Interviewer: A phenylalanine, flanked by cysteine and leucine, sits on a strand of our target, a spherulation-specific family 4 protein from Streptomyces. The binder is a nanobody, numbered sequentially rather than by an antibody scheme.

Target: MSLLVPLYIHPAEDPAAWRLLTSATGLLYGVVLNPGDGPGRSSDPAFVSAACALREAGTRVLGYVDLAYGERPGTDVRDDLDRHREWYGTDGCFLDRAPADAGELRRCRRLVRAARR

Starting binder: QVQLVESGGGVVQPGRSLRLSCAASGSTSSIDEMGWYRQAPGKQRELVASIYIKPGTTNYADSVKGRFTISRDNSKNTMYLQMNSLKPEDTAVYYCYAELRLRLGPGIKVIVLYWGQGTQVTVSS

Backbone model:
């Protein structure tokens, strides 16, 4: 049994909560990063350090991406995915407001796969 | 956790064949799809071939159709890429991947990708 944790508190504001996540890696499915409605506009060194610590402890790090039920431009979604991977080394993504239409969902999955490793 | 270990890369002459293998271990029961991407120097990573674990449907990039065949050993967590009639443009690092998909609720999906370390394929005369 494993937990997926969407901790929305900046690491500098609650370092103890983030240290707890690092020490509880065996109990976690992963941690969802959401620095600013997704990866944010620029890389945040505090989130870089926190993500690195989690990955080194063996915890999955997932990037939050809002799909707005398919209404977001594909380029914006891809930018979010690329930024998560580039800045924070994410292992996957947490897709919020995923479209119910199978065709649109398949398109979003292709964008996830195309994002840089 | 899922670990992917690739093997079978190497240096070959044009027109020859190679077979890549990808062994998956760990928590593999949740894998929905496996496949291969490749990345040549200075280029973006591109899909080569994929296979859905159920029902076994395969998919190929146009550039490799008719030359490459993806398959999976159902009794093992091992996937193969048979690469025939190799061309210099097939030169790349080949990465095995596995995709897990979770549905957590209405409109909420999680996609986790696992990647192998990569194996070099070089086609040179």
């Amino acid at each position: 049994m494993s937990l997926l944790v969407p901790l929305y508190i900046h690491p500098a504001e609650d370092p103890a909560a983030w240290r707890l996540l690092t020490s509880a890696t065996g109990l976690l499915y992963g941690v969802v990063l959401n620095p600013g409605d997704g990866p944010g506009r620029s890389s945040d060194p505090a989130f870089v350090s926190a993500a690195c610590a989690l990955r080194e402890a063996g915890t999955r790090v997932l990037g939050y991406v809002d799909l707005a039920y398919g209404e977001r431009p594909g380029t914006d979604v891809r930018d979010d995915l690329d930024r998560h991977r580039e800045w924070y080394g994410t292992d996957g993504c947490f897709l919020d407001r995923a479209p119910a239409d199978a065709g649109e969902l398949r398109r979003c999955r292709r964008l996830v796969r195309a994002a840089r490793r | 956790q899922v670990q992917l270990v690739e093997s079978g890369g190497g240096v070959v002459q044009p027109g020859r064949s190679l077979r890549l293998s990808c062994a998956a271990s760990g928590s593999t029961s949740s894998i929905d799809e496996m496949g291969w991407y490749r990345q040549a120097p200075g280029k973006q990573r591109e899909l080569v071939a994929s296979i859905y674990i159920k029902p076994g449907t395969t998919n190929y990039a146009d550039s490799v159709k008719g030359r490459f065949t993806i398959s999976r050993d159902n009794s093992k967590n091992t996937m193969y890429l048979q690469m025939n009639s190799l061309k210099p443009e097939d030169t790349a690092v080949y990465y095995c991947y596995a995709e897990l998909r979770l549905r957590l609720g209405p409109g909420i999906k999680v996609i986790v990708l696992y990647w192998g370390q990569g194996t070099q394929v070089t086609v040179s005369s």

Designer: Every structure and binding outcome here is a prediction from modelled complexes, not a measurement.

Interviewer: Do the binder changes Leu102Ile and Leu113Ile, in CDR3, leave predicted binding unchanged?

Designer: No, it goes down. Neither the start nor this mutant settles into a reliable pose, so contacts offer no explanation. The start remains the incumbent, our best so far.

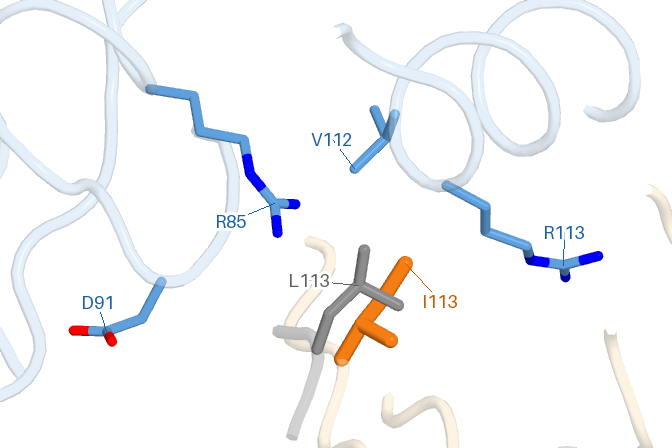
Leu113Ile near target Arg85 and Asp91, with the old side chain gray, the new one orange and target residues blue. Here and below, any dashes link polar atoms that lie close in one sampled model; the description keeps to bonds found in a majority of the models.

Interviewer: Pick the word for predicted binding with Lys109Ile and Val110Tyr, also in CDR3: stronger or weaker?

Designer: Weaker. Placement is still uncertain, and neither change can be blamed alone. Both are dropped.

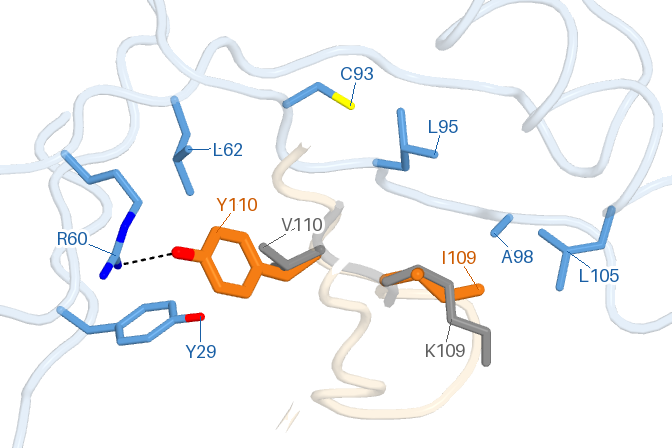
Lys109Ile and Val110Tyr near target Leu62, Cys93 and Leu95.

Interviewer: Gain, loss or no change from Arg101Asp in CDR3?

Designer: Essentially no predicted change. Reversing this charge yields no dependable pose, and arginine stays.

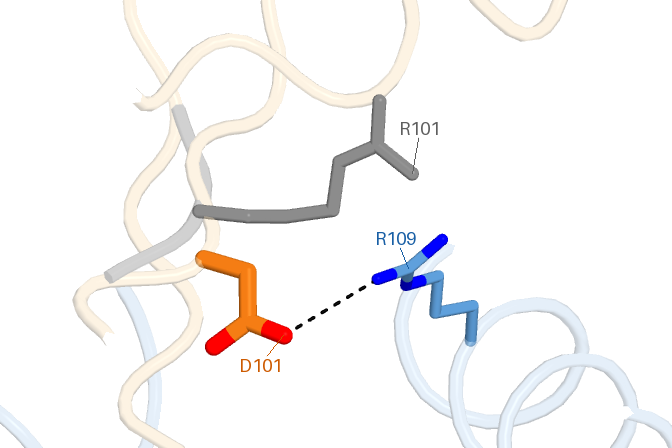
Arg101Asp near target Arg109.

Interviewer: Does Val110Leu leave predicted binding unchanged?

Designer: No, it falls. Leucine is slightly longer, but without a trustworthy pose I can't say why that matters. Valine stays.

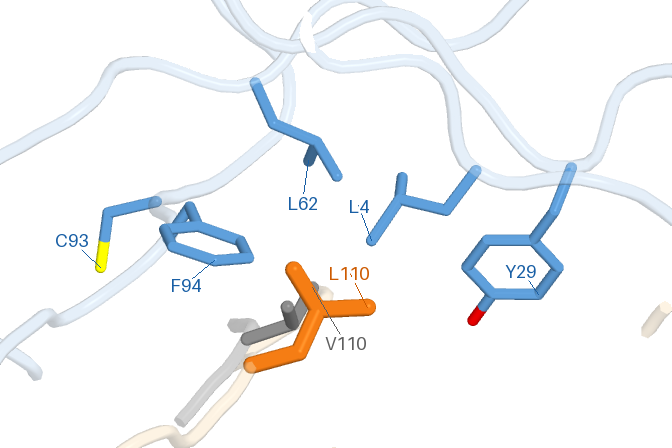
Val110Leu near target Leu4, Leu62 and Phe94.

Interviewer: Is Leu113Glu predicted to bind more strongly or more weakly?

Designer: More strongly, and a credible pose appears. Glu113 forms salt bridges with target Arg85 and Arg116, packs against target Gly92 and Arg116, and hydrogen-bonds backbone to backbone with target Asp91. An acid probably suits these positive neighbours as leucine and isoleucine cannot. This mutant becomes the incumbent.

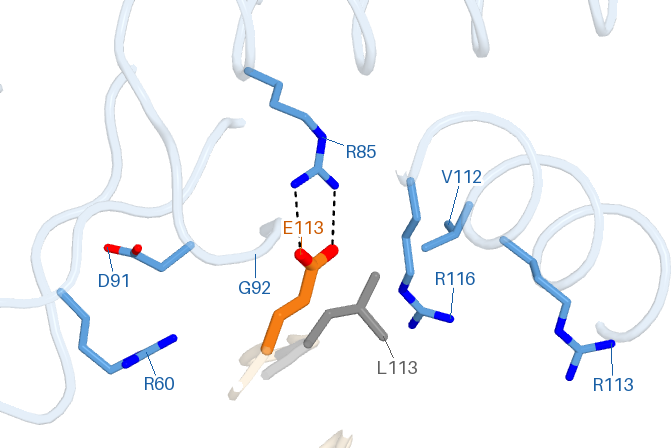
Leu113Glu near target Arg85, Asp91 and Arg116.

Interviewer: Gain, loss or no change from Ser50Ile in CDR2?

Designer: No real change is predicted, though the pose differs. Serine only grazes target Arg113, and isoleucine finds no lasting partner. The incumbent stands.

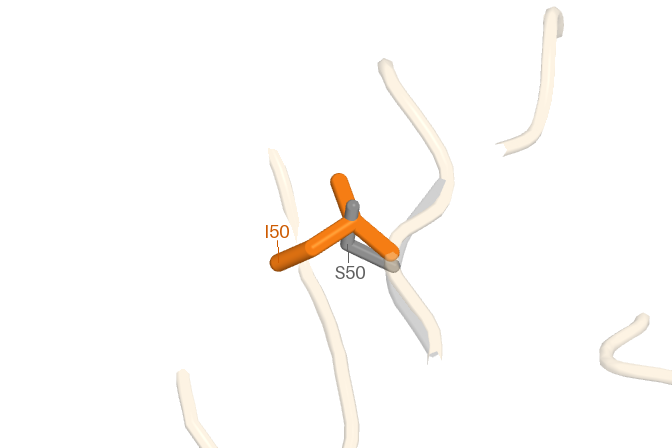
Ser50Ile, with the old binder laid onto the new pose and no target residue close enough to draw.

Interviewer: Do Gly107Asn and Tyr114Phe, both in CDR3, leave predicted binding unchanged?

Designer: No, it goes up. Asn107 keeps glycine's backbone hydrogen bonds to target Arg97 and Ala98, adding a hydrogen bond to the Ala98 backbone and packing against target Tyr69 and Arg97. Phe114 rests against target Arg60, which tyrosine only brushed. Either change could be responsible, and both carry forward.

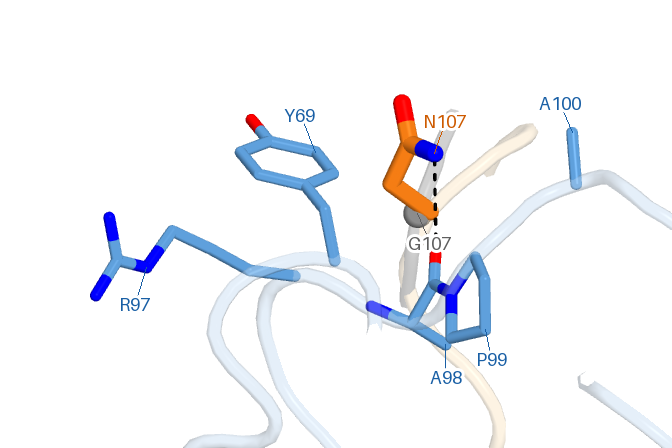
Gly107Asn near target Tyr69, Arg97 and Ala98.

Interviewer: Stronger or weaker with Val110Phe?

Designer: Far weaker, by prediction. Valine packs against target Phe94, whereas the mutant has no convincing pose at all. The ring may be too bulky, so valine stays.

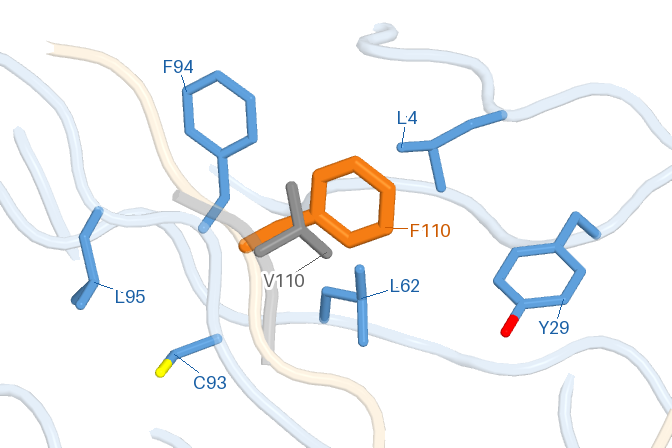
Val110Phe near target Leu4, Leu62 and Phe94.

Interviewer: Gain, loss or no change from Lys109Ile alone?

Designer: A predicted gain. Lysine puts a positive charge near target Arg109. Isoleucine removes that likely repulsion, keeps the backbone hydrogen bond with target Leu95, and packs against target Leu95 and Ala98. Target Arg116 also swaps its salt bridge from binder Glu113 to binder Glu33. This is the new incumbent, so the earlier paired loss may reflect Tyr110 or the different background.

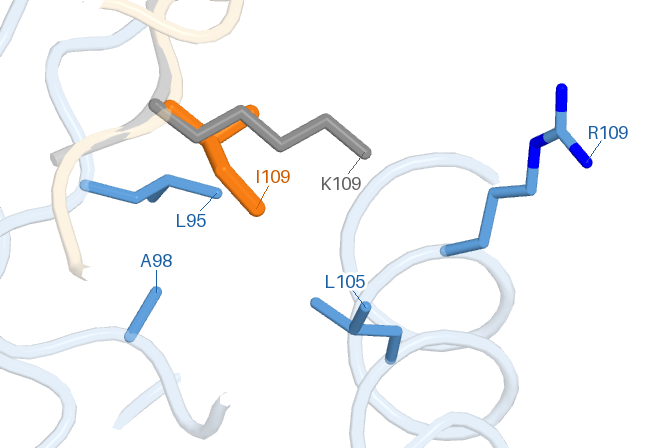
Lys109Ile near target Leu95, Ala98 and Arg109.

Interviewer: Do Ile108Leu and Phe114Met, in CDR3, leave predicted binding unchanged?

Designer: Yes, about unchanged. Leucine lies against target Phe94 just as isoleucine does, while methionine makes less of target Arg60 than the ring does. Neither is kept.

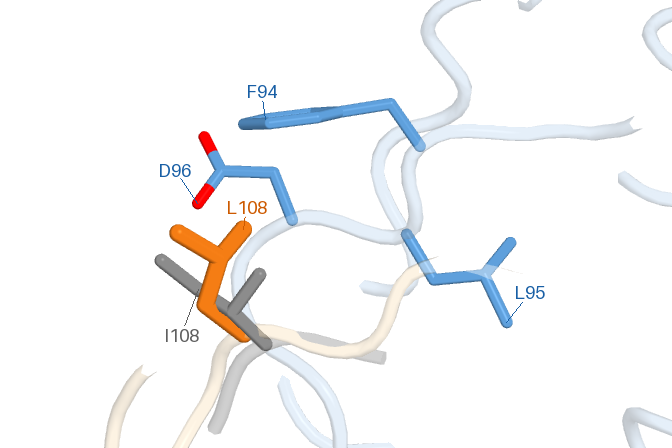
Ile108Leu near target Phe94, Leu95 and Asp96.

Interviewer: And Val110Phe on the present incumbent: stronger or weaker?

Designer: Weaker in the prediction. This time there is a pose, but the ring packs against target Leu4 and Leu62 instead of Phe94. Binder Glu113 regains its salt bridge to target Arg116, which doesn't compensate. Every larger residue tried here accompanies a loss, suggesting a space sized for valine, which stays.

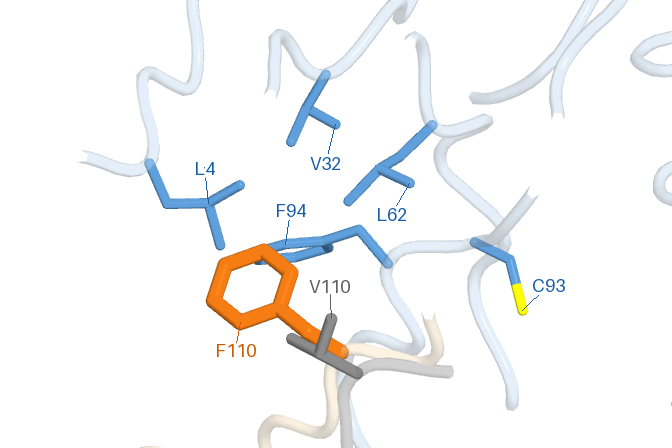
Val110Phe near target Leu4, Leu62 and Phe94.

Interviewer: Gain, loss or no change from Tyr97Phe in CDR3?

Designer: A predicted gain, and it is kept. The ring still lies against target Arg116, but the hydroxyl's hydrogen bond to it goes. Target Arg113 gains a hydrogen bond from binder Asn59 and loses its salt bridge with binder Glu33, while binder Glu113 packs against target Arg116. These trades don't clearly explain the improvement.

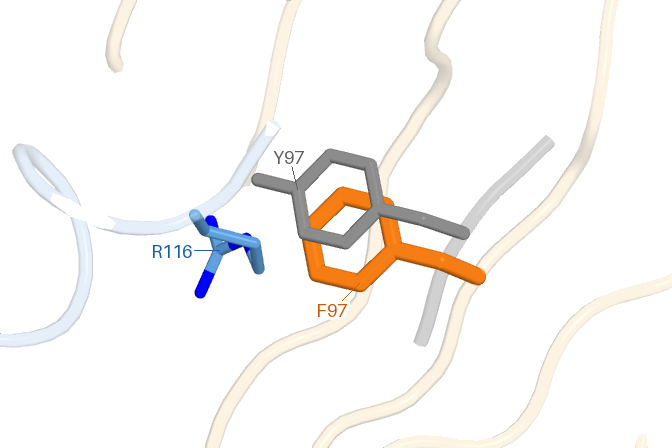
Tyr97Phe near target Arg116.

Interviewer: Does Glu99Ile, in CDR3, leave predicted binding unchanged?

Designer: No, it rises. Glutamate's salt bridge with target Arg116 gives way to isoleucine packing against target Val112. Binder Arg101 and Arg103 now form salt bridges with target Glu104, and Arg101 leaves the like charge of target Arg109 and packs against target Leu105. The nonpolar contact and better charge pairing plausibly outweigh the lost bridge. This becomes the incumbent.

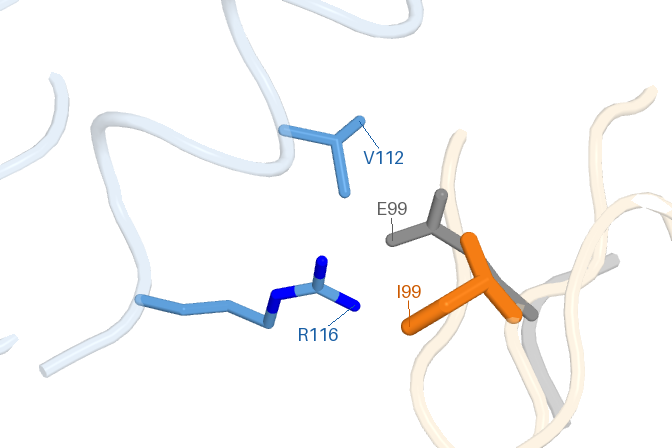
Glu99Ile near target Val112 and Arg116.

Interviewer: Stronger or weaker with Pro55Ile in CDR2?

Designer: Predicted weaker. Proline merely skims target Arg109, and isoleucine holds no steady contact. However, binder Lys54 loses its backbone hydrogen bond to that arginine, and binder Arg101 drifts from target Glu104 towards it. Proline's rigidity may shape the loop, and it stays.

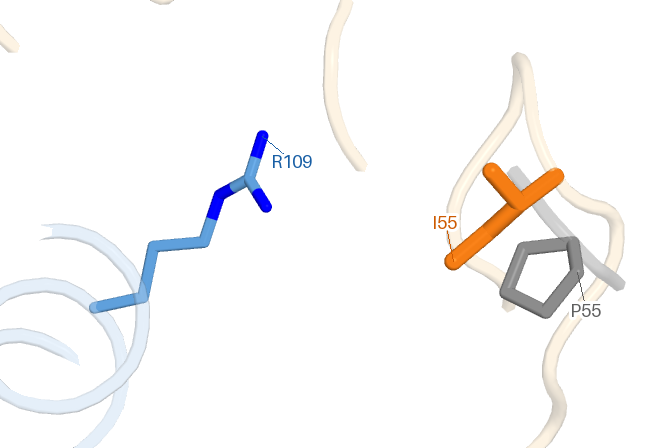
Pro55Ile near target Arg109.

Interviewer: Gain, loss or no change from Phe97Tyr with Asn107Gly?

Designer: A predicted loss, so neither reversion is kept. Tyrosine hardly reaches target Arg116, and glycine retains only the backbone bonds to target Arg97 and Ala98. Binder Tyr37 loses its hydrogen bond to target Arg116, and binder Arg101 its bridge to target Glu104. This fits the earlier gains without isolating asparagine's share.

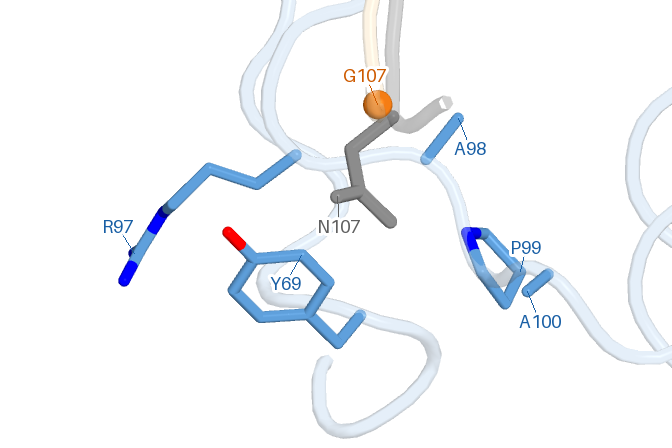
Asn107Gly near target Tyr69, Arg97 and Ala98.

Interviewer: Do Asn107Gln and Ile109Tyr leave predicted binding unchanged?

Designer: No, it drops sharply. Glutamine preserves asparagine's contacts, and tyrosine still meets target Leu95 and Ala98, touching target Leu105 rather than Glu104. But binder Arg101 loses both Glu104 and Leu105, and binder Lys54 its bond to target Arg109. The ring may crowd out Arg101, though the two changes can't be separated. Both are dropped.

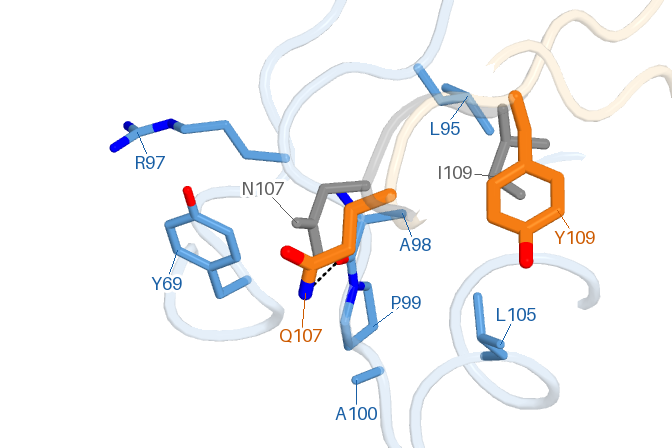
Asn107Gln and Ile109Tyr near target Tyr69, Leu95, Ala98 and Leu105.

Interviewer: Which design comes out best overall?

Designer: The one carrying Tyr97Phe, Glu99Ile, Gly107Asn, Lys109Ile, Leu113Glu and Tyr114Phe. It has a confidently modelled interface and is predicted to bind far better than the start.

Final binder: QVQLVESGGGVVQPGRSLRLSCAASGSTSSIDEMGWYRQAPGKQRELVASIYIKPGTTNYADSVKGRFTISRDNSKNTMYLQMNSLKPEDTAVYYCFAILRLRLGPNIIVIVEFWGQGTQVTVSS

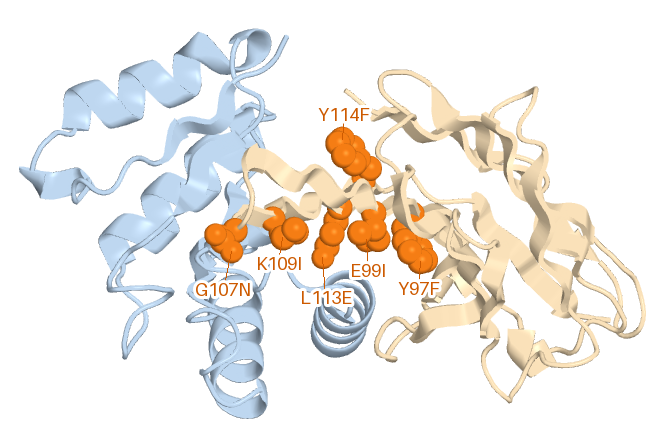
The whole final complex, with the target pale blue, the binder pale orange and side chains that differ from the start as orange spheres.

Interviewer: What does this target want from a binder?

Designer: The predictions favor a CDR3 running alongside the target's strand, with binder residues 107, 109, 111 and 113 making backbone hydrogen bonds to target Arg97 and Ala98, Leu95, Cys93 and Asp91, respectively. Along it they favor aliphatic side chains: isoleucine or possibly leucine at 108 and valine at 110 against target Phe94, isoleucine at 109 against target Leu95, and isoleucine at 99 and 111 against target Val112.

Around that core, they favor an acid at binder 113 for target Arg85, arginines at 101 and 103 for target Glu104, and phenylalanine at 97 against target Arg116. Binder Asp32 and Glu33 pair with target Arg109 and Arg116. Asn107 and Phe114 are supported only as a pair.

They argue against lysine at binder 109, anything larger than valine at 110, isoleucine in place of Pro55, and combining Gln107 with Tyr109.